# Substitutions in a nanobody against the thioesterase YigI

The target is the medium/long-chain acyl-CoA thioesterase YigI from an unclassified Planctomycetota organism, possibly just one domain of it.

Target sequence: MSPDPAPLSSFNQHLGFEVEDREDGTSLVRLPEGHNLRNELGVVHGGVAMALLDSAMGRTAVRSLEPGARAATVQFSVQFLAPAEGRLTASARVARAGRSIAFMEGECIRDDGVVVARAHGTWAVRRPESA

The site is a face of beta strands, including target Ala72, Val74, Ile101 and Ala124, bordered by Arg70, Arg126 and the loop from Gly98 to Ser100. The binder is a 121-residue nanobody, numbered sequentially rather than by an antibody scheme.

Starting binder: QVQLVESGGGLVQAGGSLRLSCAASGRISKDSDMGWFRQAPGKEREFVAVVDWSTGSPDYAHSVKGRFTISRDNAKNTVYLQMNSLKPEDTAVYYCAVLDWQSPDSLSVYWGQGTQVTVSS

Modelled complex:
């Protein structure tokens, strides 16, 4: 196995996100309990769930490809289904991948199993040149 | 900065064909993909087809593979989408896109204004 996985971006680090790279090639991205991103009603801002989902889908897309490949968001849509509370975990899967485009799906869930948000979208893929 | 101008949209009966064109102003880098997305009323924009600008290698959405063919002409800075065996579900605004990898970690996406394709049953 190659060296430790790449760290999260400075934006995601600023938000306090934590990553778990799984053996099946997927990655989980979490907002830990106690992080101060709540509105006046105690609910996590919807933009945080979007950032968790974008990060989980993007990292999973990259890890599904050969070493040195890159992926970047073209567009995705999010449905907000329930209030975001406590620790949040975003997960993702590759729905389909072609040569230049990957379709990704993601869910953001609370520890009690409630789905806070779902997402799907399109990532551009850049593959490394052959040596 | 890239500007994109689509043409070739229109009304066609099911089973018919249309050819879309998209001309780009400005330089398209060798690390770009160029192609098409579409958006039907009340639906999200979805991928249709792209072509690797330097190699000409295509990639297609499953729903159009075998019916649509993407090609490019580097000298004219233009990408084409030949759409055959059109179905009413192909009705949408078709948007030209350039996916410009300015570096391995930096993508810029440029969109055209769109051209309407309407397939009557």
């Amino acid at each position: 196995m190659s060296p430790d996985p790449a760290p999260l971006s400075s934006f995601n680090q600023h938000l306090g996100f934590e990553v778990e790279d799984r053996e099946d090639g997927t990655s989980l991205v979490r907002l830990p309990e106690g992080h101060n991103l709540r509105n006046e009603l105690g609910v996590v801002h919807g933009g945080v769930a979007m950032a968790l989902l974008d990060s989980a889908m993007g990292r999973t897309a990259v890890r599904s490809l050969e070493p040195g490949a890159r992926a970047a968001t073209v567009q995705f849509s999010v449905q907000f289904l329930a209030p975001a509370e406590g620790r949040l975990t975003a997960s993702a899967r590759v729905a389909r991948a072609g040569r230049s485009i990957a379709f990704m799906e993601g869910e953001c869930i609370r520890d009690d199993g409630v789905v806070v948000a779902r997402a799907h979208g399109t990532w551009a893929v850049r593959r490394p040149e052959s040596a | 900065q890239v500007q994109l101008v689509e043409s070739g949209g229109g009304l066609v009966q099911a089973g018919g064909s249309l050819r879309l064109s998209c001309a780009a102003s400005g330089r398209i880098s060798k690390d770009s993909d160029m192609g098409w997305f579409r958006q039907a009323p009340g639906k999200e924009r979805e991928f249709v087809a792209v072509v690797d600008w330097s190699t000409g290698s295509p990639d297609y959405a499953h729903s159009v593979k075998g019916r649509f063919t993407i090609s490019r002409d580097n000298a004219k800075n233009t990408v084409y989408l030949q759409m055959n065996s059109l179905k009413p579900e192909d009705t949408a605004v078709y948007y030209c896109a350039v996916l410009d990898w300015q570096s391995p970690d930096s993508l810029s996406v440029y969109w055209g204004q769109g051209t309407q394709v309407t397939v009557s049953s």

All structures and binding outcomes here come from computation, not experiment.

## Design 1: D31W, W53L, P58T

This variant is predicted to gain affinity over the starting binder. In CDR1, Trp31 gives up the aspartate's salt bridge to target Arg126, instead lying against that arginine and hydrogen bonding to target Glu129. Aromatic rings often pair well with arginine, which may help here. CDR2 positions 53 and 58 make no lasting contact before or after, but binder Val50, Ser103 and Pro104 join the interface. All three substitutions carry forward.

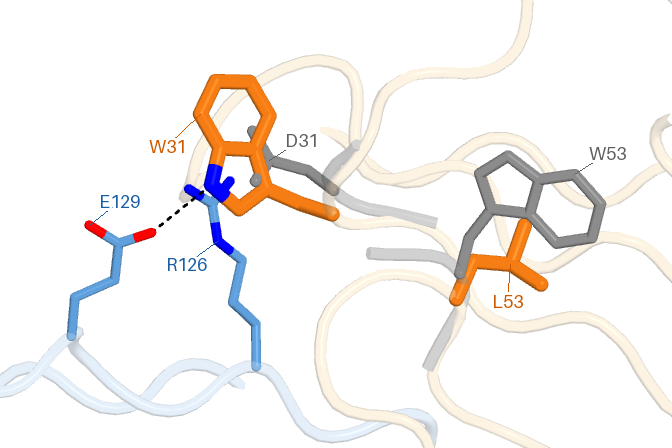
D31W and W53L with target Arg126 and Glu129, showing old side chains in gray, new ones in orange and target residues in blue. Here and below, any dashes link polar atoms that lie close in one sampled model; the text counts only contacts that most of the models share.

## Design 2: D33S, V50F, S103H

These substitutions are likely detrimental to binding, relative to the running best. Binder Ser33 loses the aspartate's hydrogen bond to target Ser100, and His103 in CDR3 loses a backbone hydrogen bond to target Arg126. Phe50 meets target Ile101 as valine does, so its bulk brings no new partner. Design 1 remains the running best.

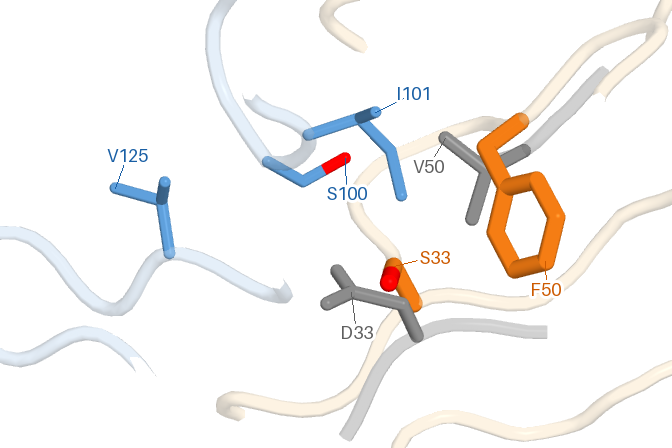
V50F and D33S with target Ser100, Ile101 and Val125.

## Design 3: D59S, L99S, P104F, D105S

This variant shows greatly reduced predicted binding, and cannot be placed reliably on the target. In the running best, binder Asp59 hydrogen bonds to the backbone of target Arg99 and Ser100. In CDR3, Leu99 rests against target Val74, Pro104 contacts target Arg126, and Asp105 forms a salt bridge with target Arg70. Removing two carboxylates and a hydrophobic contact together may be too much. The set is dropped.

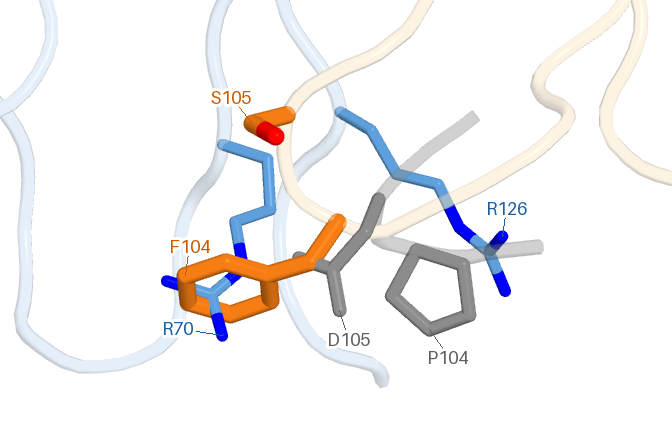
P104F and D105S, overlaid on the running best's pose, with target Arg70 and Arg126.

## Design 4: D52N, S54R

The short version for this CDR2 pair: likely better binding. Asn52 only grazes target Ser100, as the aspartate does, while Arg54 newly brushes target Arg127 and Glu129. Binder Trp31 now lies against target Glu129, and framework His62 reaches target Arg96. The substituted residues' own contacts are too faint to explain the gain. This becomes the running best.

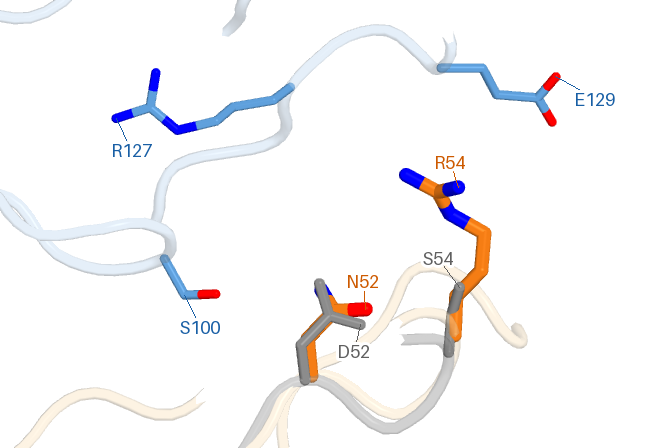
D52N and S54R with target Ser100, Arg127 and Glu129.

## Design 5: D59N, S103E

Probably, these substitutions leave the binder holding the target much less tightly. Binder Asp59 hydrogen bonds to the backbone of target Arg99, Ser100 and Ile101, whereas Asn59 keeps only the Ser100 bond. A carboxylate accepts hydrogen bonds at both oxygens, so it plausibly fits this loop better than an amide. Glu103 retains the backbone bond to target Arg126, although binder His62 and Pro104 lose their contacts. Design 4 stays.

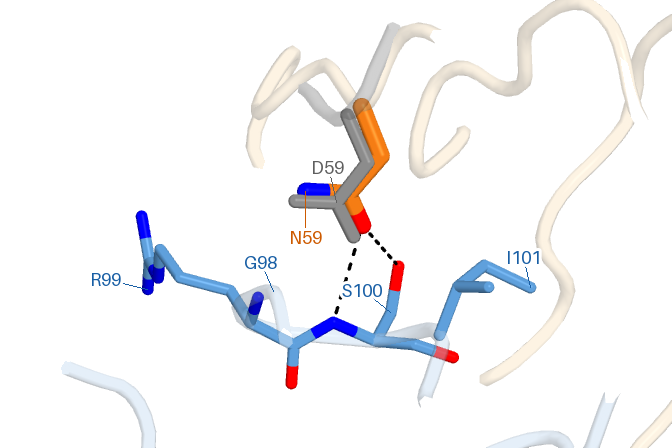
D59N with target Gly98, Arg99, Ser100 and Ile101.

## Design 6: S57R, D59N, W101Y, D105N

After these substitutions, the binder is expected to suffer a large loss in affinity, and its placement is uncertain. The set neutralizes binder Asp59 and Asp105 and puts a positive charge where Ser57 meets target Arg99. It also shrinks Trp101, the CDR3 residue spanning target Arg70 to Ala72 and Ala124 to Arg126. Any of these could contribute, and none is kept.

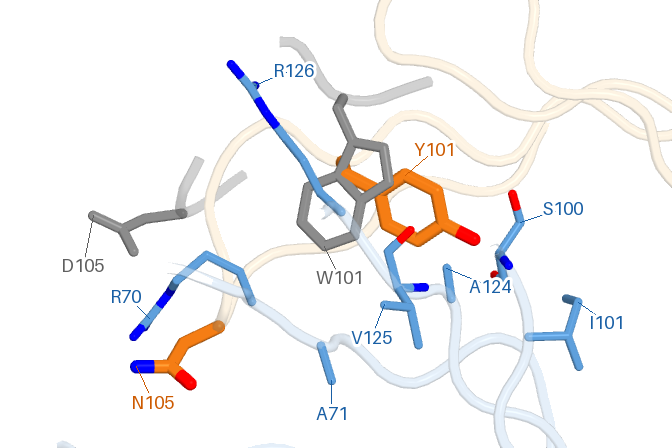
W101Y and D105N, overlaid on the running best's pose, with target Arg70, Ala71, Ala124, Val125 and Arg126.

## Design 7: D33V, G56D, S103N, L107W

This variant is predicted to gain affinity for the target. Binder Val33 loses the aspartate's hydrogen bond to target Ser100, but Asn52 now supplies one. In CDR3, Trp107 keeps the leucine's contact with target Ala72 but not Ala124, and Leu99 also reaches Ala72. Asn103 only skims target Arg126, losing the backbone bond, and Asp56 stays clear of the target.

Binder Asp59 and Trp101 also shed some contacts, so the gain has no obvious single source. All four substitutions enter the running best.

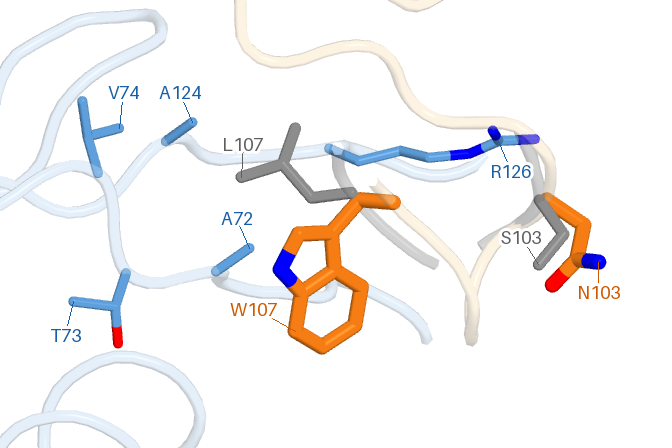
L107W and S103N with target Ala72, Thr73, Val74, Ala124 and Arg126.

## Design 8: N52L, S57Q, P104Y

This set is likely highly detrimental to binding. Binder Leu52 cannot form the asparagine's hydrogen bond to target Ser100, while Gln57 keeps the serine's contact with target Arg99. Tyr104 reaches target Arg70 as well as Arg126, but framework Trp111 leaves target Val74. The missing hydrogen bond, or a CDR3 less rigid without proline, may outweigh the added contact. Design 7 stays.

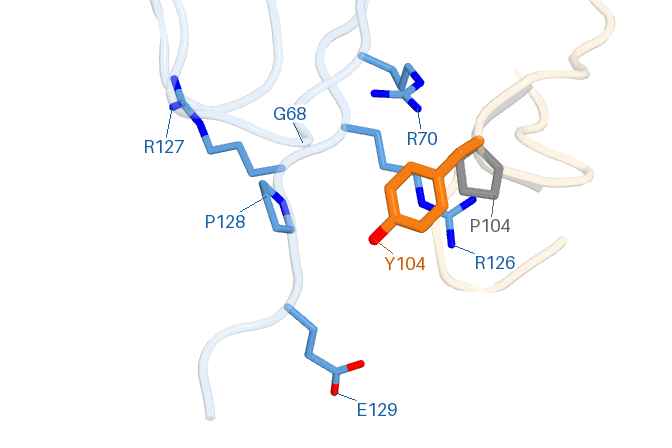
P104Y with target Arg70, Arg126, Arg127 and Glu129.

## Design 9: W31L, N103S, V109D

This variant shows sharply reduced modelled binding, with no dependable bound arrangement. Binder Leu31 removes the ring lying against target Arg126 and Glu129, and Asp109 puts a charge where CDR3 valine meets the hydrophobic target Val74. Ser103, present in earlier running bests, is a less likely cause. The set is dropped.

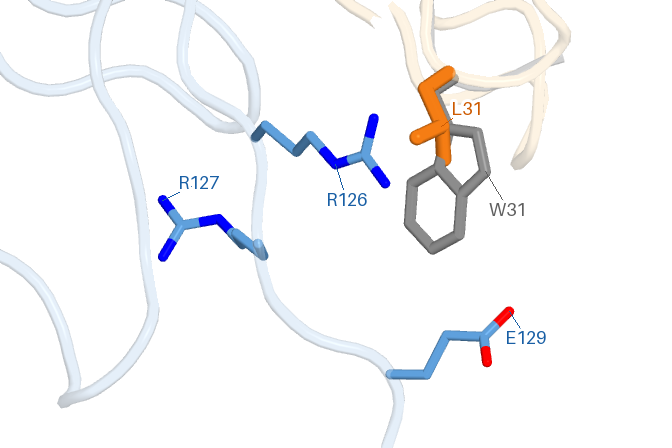
W31L, overlaid on the running best's pose, with target Arg126, Arg127 and Glu129.

## Design 10: W31F, V33S, N103S, W107L

The short version for this set: likely no change in binding. Binder Phe31 covers target Arg126 and Glu129 as tryptophan does, suggesting that a smaller ring suffices. Ser103 restores the backbone bond to target Arg126, Leu107 touches both target Ala72 and Ala124, and Ser33 remains marginal. Binder Leu99 and Trp111 lose contact with target Ala72 and Gln75, respectively, perhaps offsetting those gains. Design 7 stays.

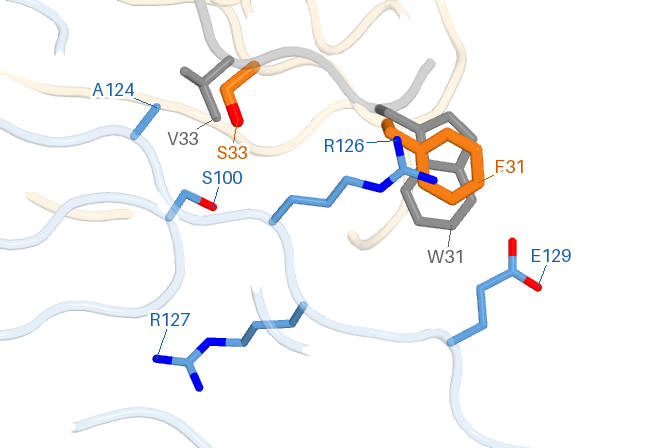
W31F and V33S with target Ser100, Ala124, Arg126, Arg127 and Glu129.

## Design 11: N52Y, L99F, W101D, P104E

Probably, these substitutions leave the binder attached far less tightly, and no convincing complex emerges. Binder Asp101 replaces a broad ring with a small charged group, while Phe99 may crowd the space leucine fills over target Ala72, Val74 and Ala124. The residues that bond to target Ser100 (Asn52) and rest against target Arg126 (Pro104) also go. Added negative charge near the target's arginines does not appear to compensate. Nothing carries forward.

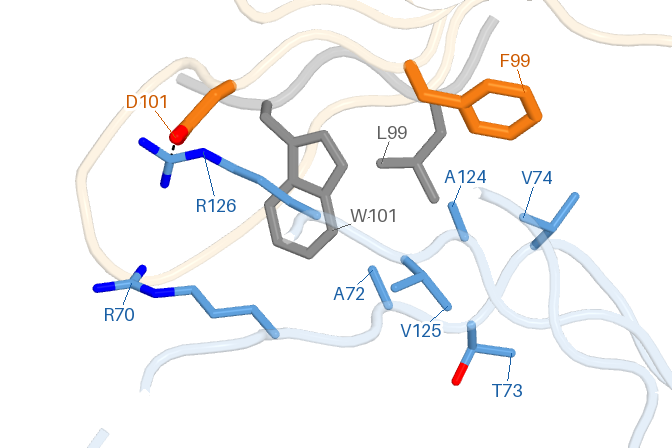
W101D and L99F, overlaid on the running best's pose, with target Arg70, Ala72, Val74, Ala124 and Arg126.

## Design 12: T58P, N103D, P104I, D105E

After these substitutions, the binder is expected to lose affinity relative to the running best. Binder Glu105 preserves the salt bridge to target Arg70, but Ile104 contacts Arg70 in place of Arg126. Asp103 remains peripheral, and Pro58 gives up a faint contact with target Arg99. Binder Trp107 gains target Thr73 while Leu99 loses target Ala72, suggesting a less favorable seating of CDR3. Design 7 stays.

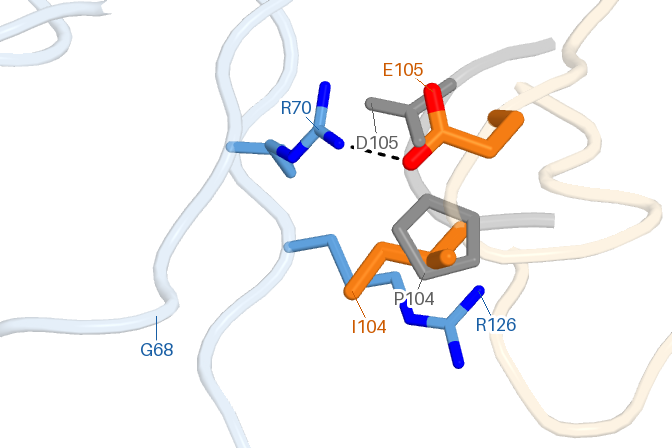
P104I and D105E with target Gly68, Arg70 and Arg126.

## Design 13: W31Y, W107L

This variant is predicted to keep roughly the affinity of the running best. Binder Tyr31 preserves the ring's contacts with target Arg126 and Glu129 and adds a hydrogen bond to the latter. Leu107 and Trp101 regain target Ala124, while Leu99 loses target Ala72. Both substituted positions appear to allow some choice of side chain. Design 7 stays.

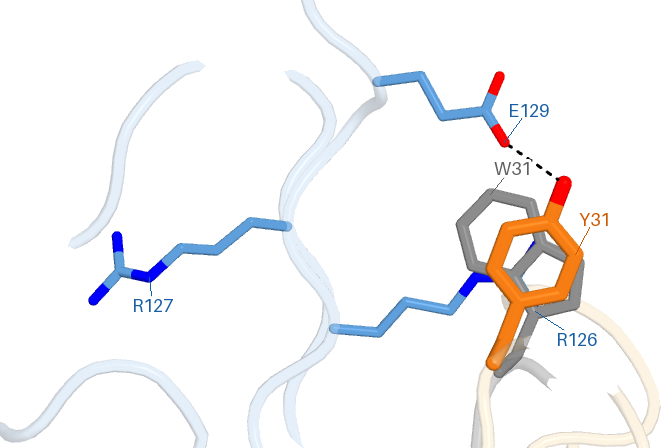
W31Y with target Arg126, Arg127 and Glu129.

## Design 14: S57T, W101F, P104W

These substitutions are likely very detrimental to binding. Binder Phe101 touches target Ala72, Val125 and Arg126 but loses Arg70 and Ala71, plausibly because one ring cannot span what tryptophan does. Trp104 leaves target Arg126 and only grazes Arg70. Thr57 keeps the contact with target Arg99. The set is dropped.

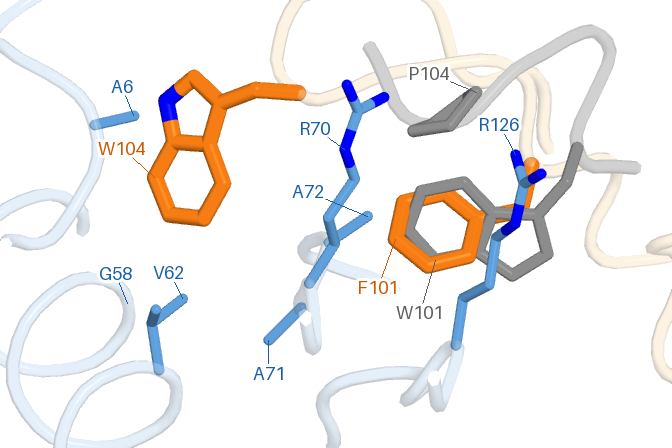
W101F and P104W with target Arg70, Ala71, Ala72 and Arg126.

## Design 15: R54Y, L99H

This variant shows a steep fall in predicted binding, and its position on the target is unresolved. Binder Arg54 has only light contacts with target Arg127 and Glu129 to lose, whereas Leu99 covers target Ala72, Val74 and Ala124. A polar histidine over that hydrophobic patch is the likelier cause, though the two substitutions are not separated. Neither is kept.

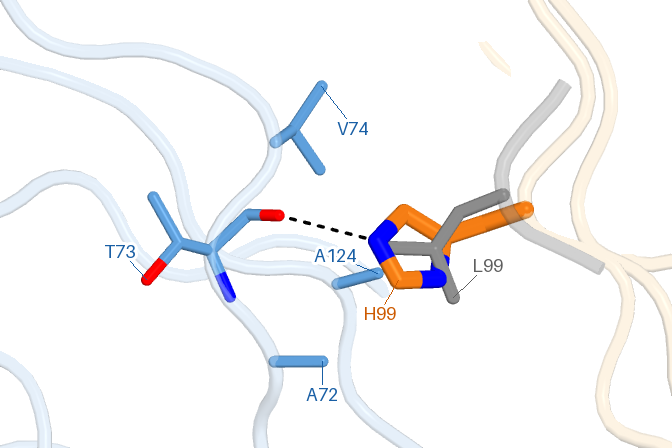
L99H, overlaid on the running best's pose, with target Ala72, Thr73, Val74 and Ala124.

## What the predictions favor

Design 7 is the overall best, with a confidently modelled interface and far better predicted binding than the start. It carries D31W, D33V, D52N, W53L, S54R, G56D, P58T, S103N and L107W.

Final binder: QVQLVESGGGLVQAGGSLRLSCAASGRISKWSVMGWFRQAPGKEREFVAVVNLRTDSTDYAHSVKGRFTISRDNAKNTVYLQMNSLKPEDTAVYYCAVLDWQNPDSWSVYWGQGTQVTVSS

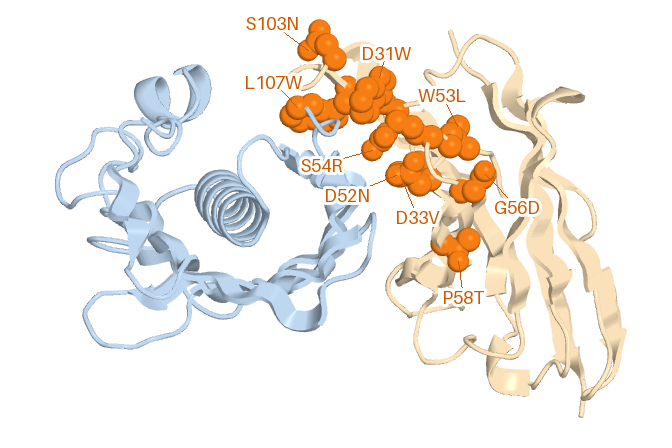
The final complex, with the target in pale blue, the binder in pale orange and side chains that differ from the start as orange spheres.

Every design changes several residues, so preferences at single positions are inferences. The predictions favor hydrophobic cover for the target's strands: binder Leu99 and Val109 over Val74, Trp101 between Arg70 and Arg126, and tryptophan or leucine at 107 over Ala72. Framework Phe37, Phe47 and Trp111 extend that cover, while Glu44 hydrogen bonds to target Ser77 and His120. These framework residues are never varied.

At the edges, the predictions favor an aromatic ring at binder position 31 against target Arg126 and Glu129, Asp59 for the loop backbone, Asn52 for target Ser100, and Asp105 for target Arg70. Every design that replaces binder Ser57, Asp59, Leu99, Trp101, Pro104 or Asp105 fares worse. The changes to avoid are therefore neutralizing those aspartates, shrinking Trp101, swapping Ser57 or Pro104 for larger residues, and placing polar or charged side chains over target Val74.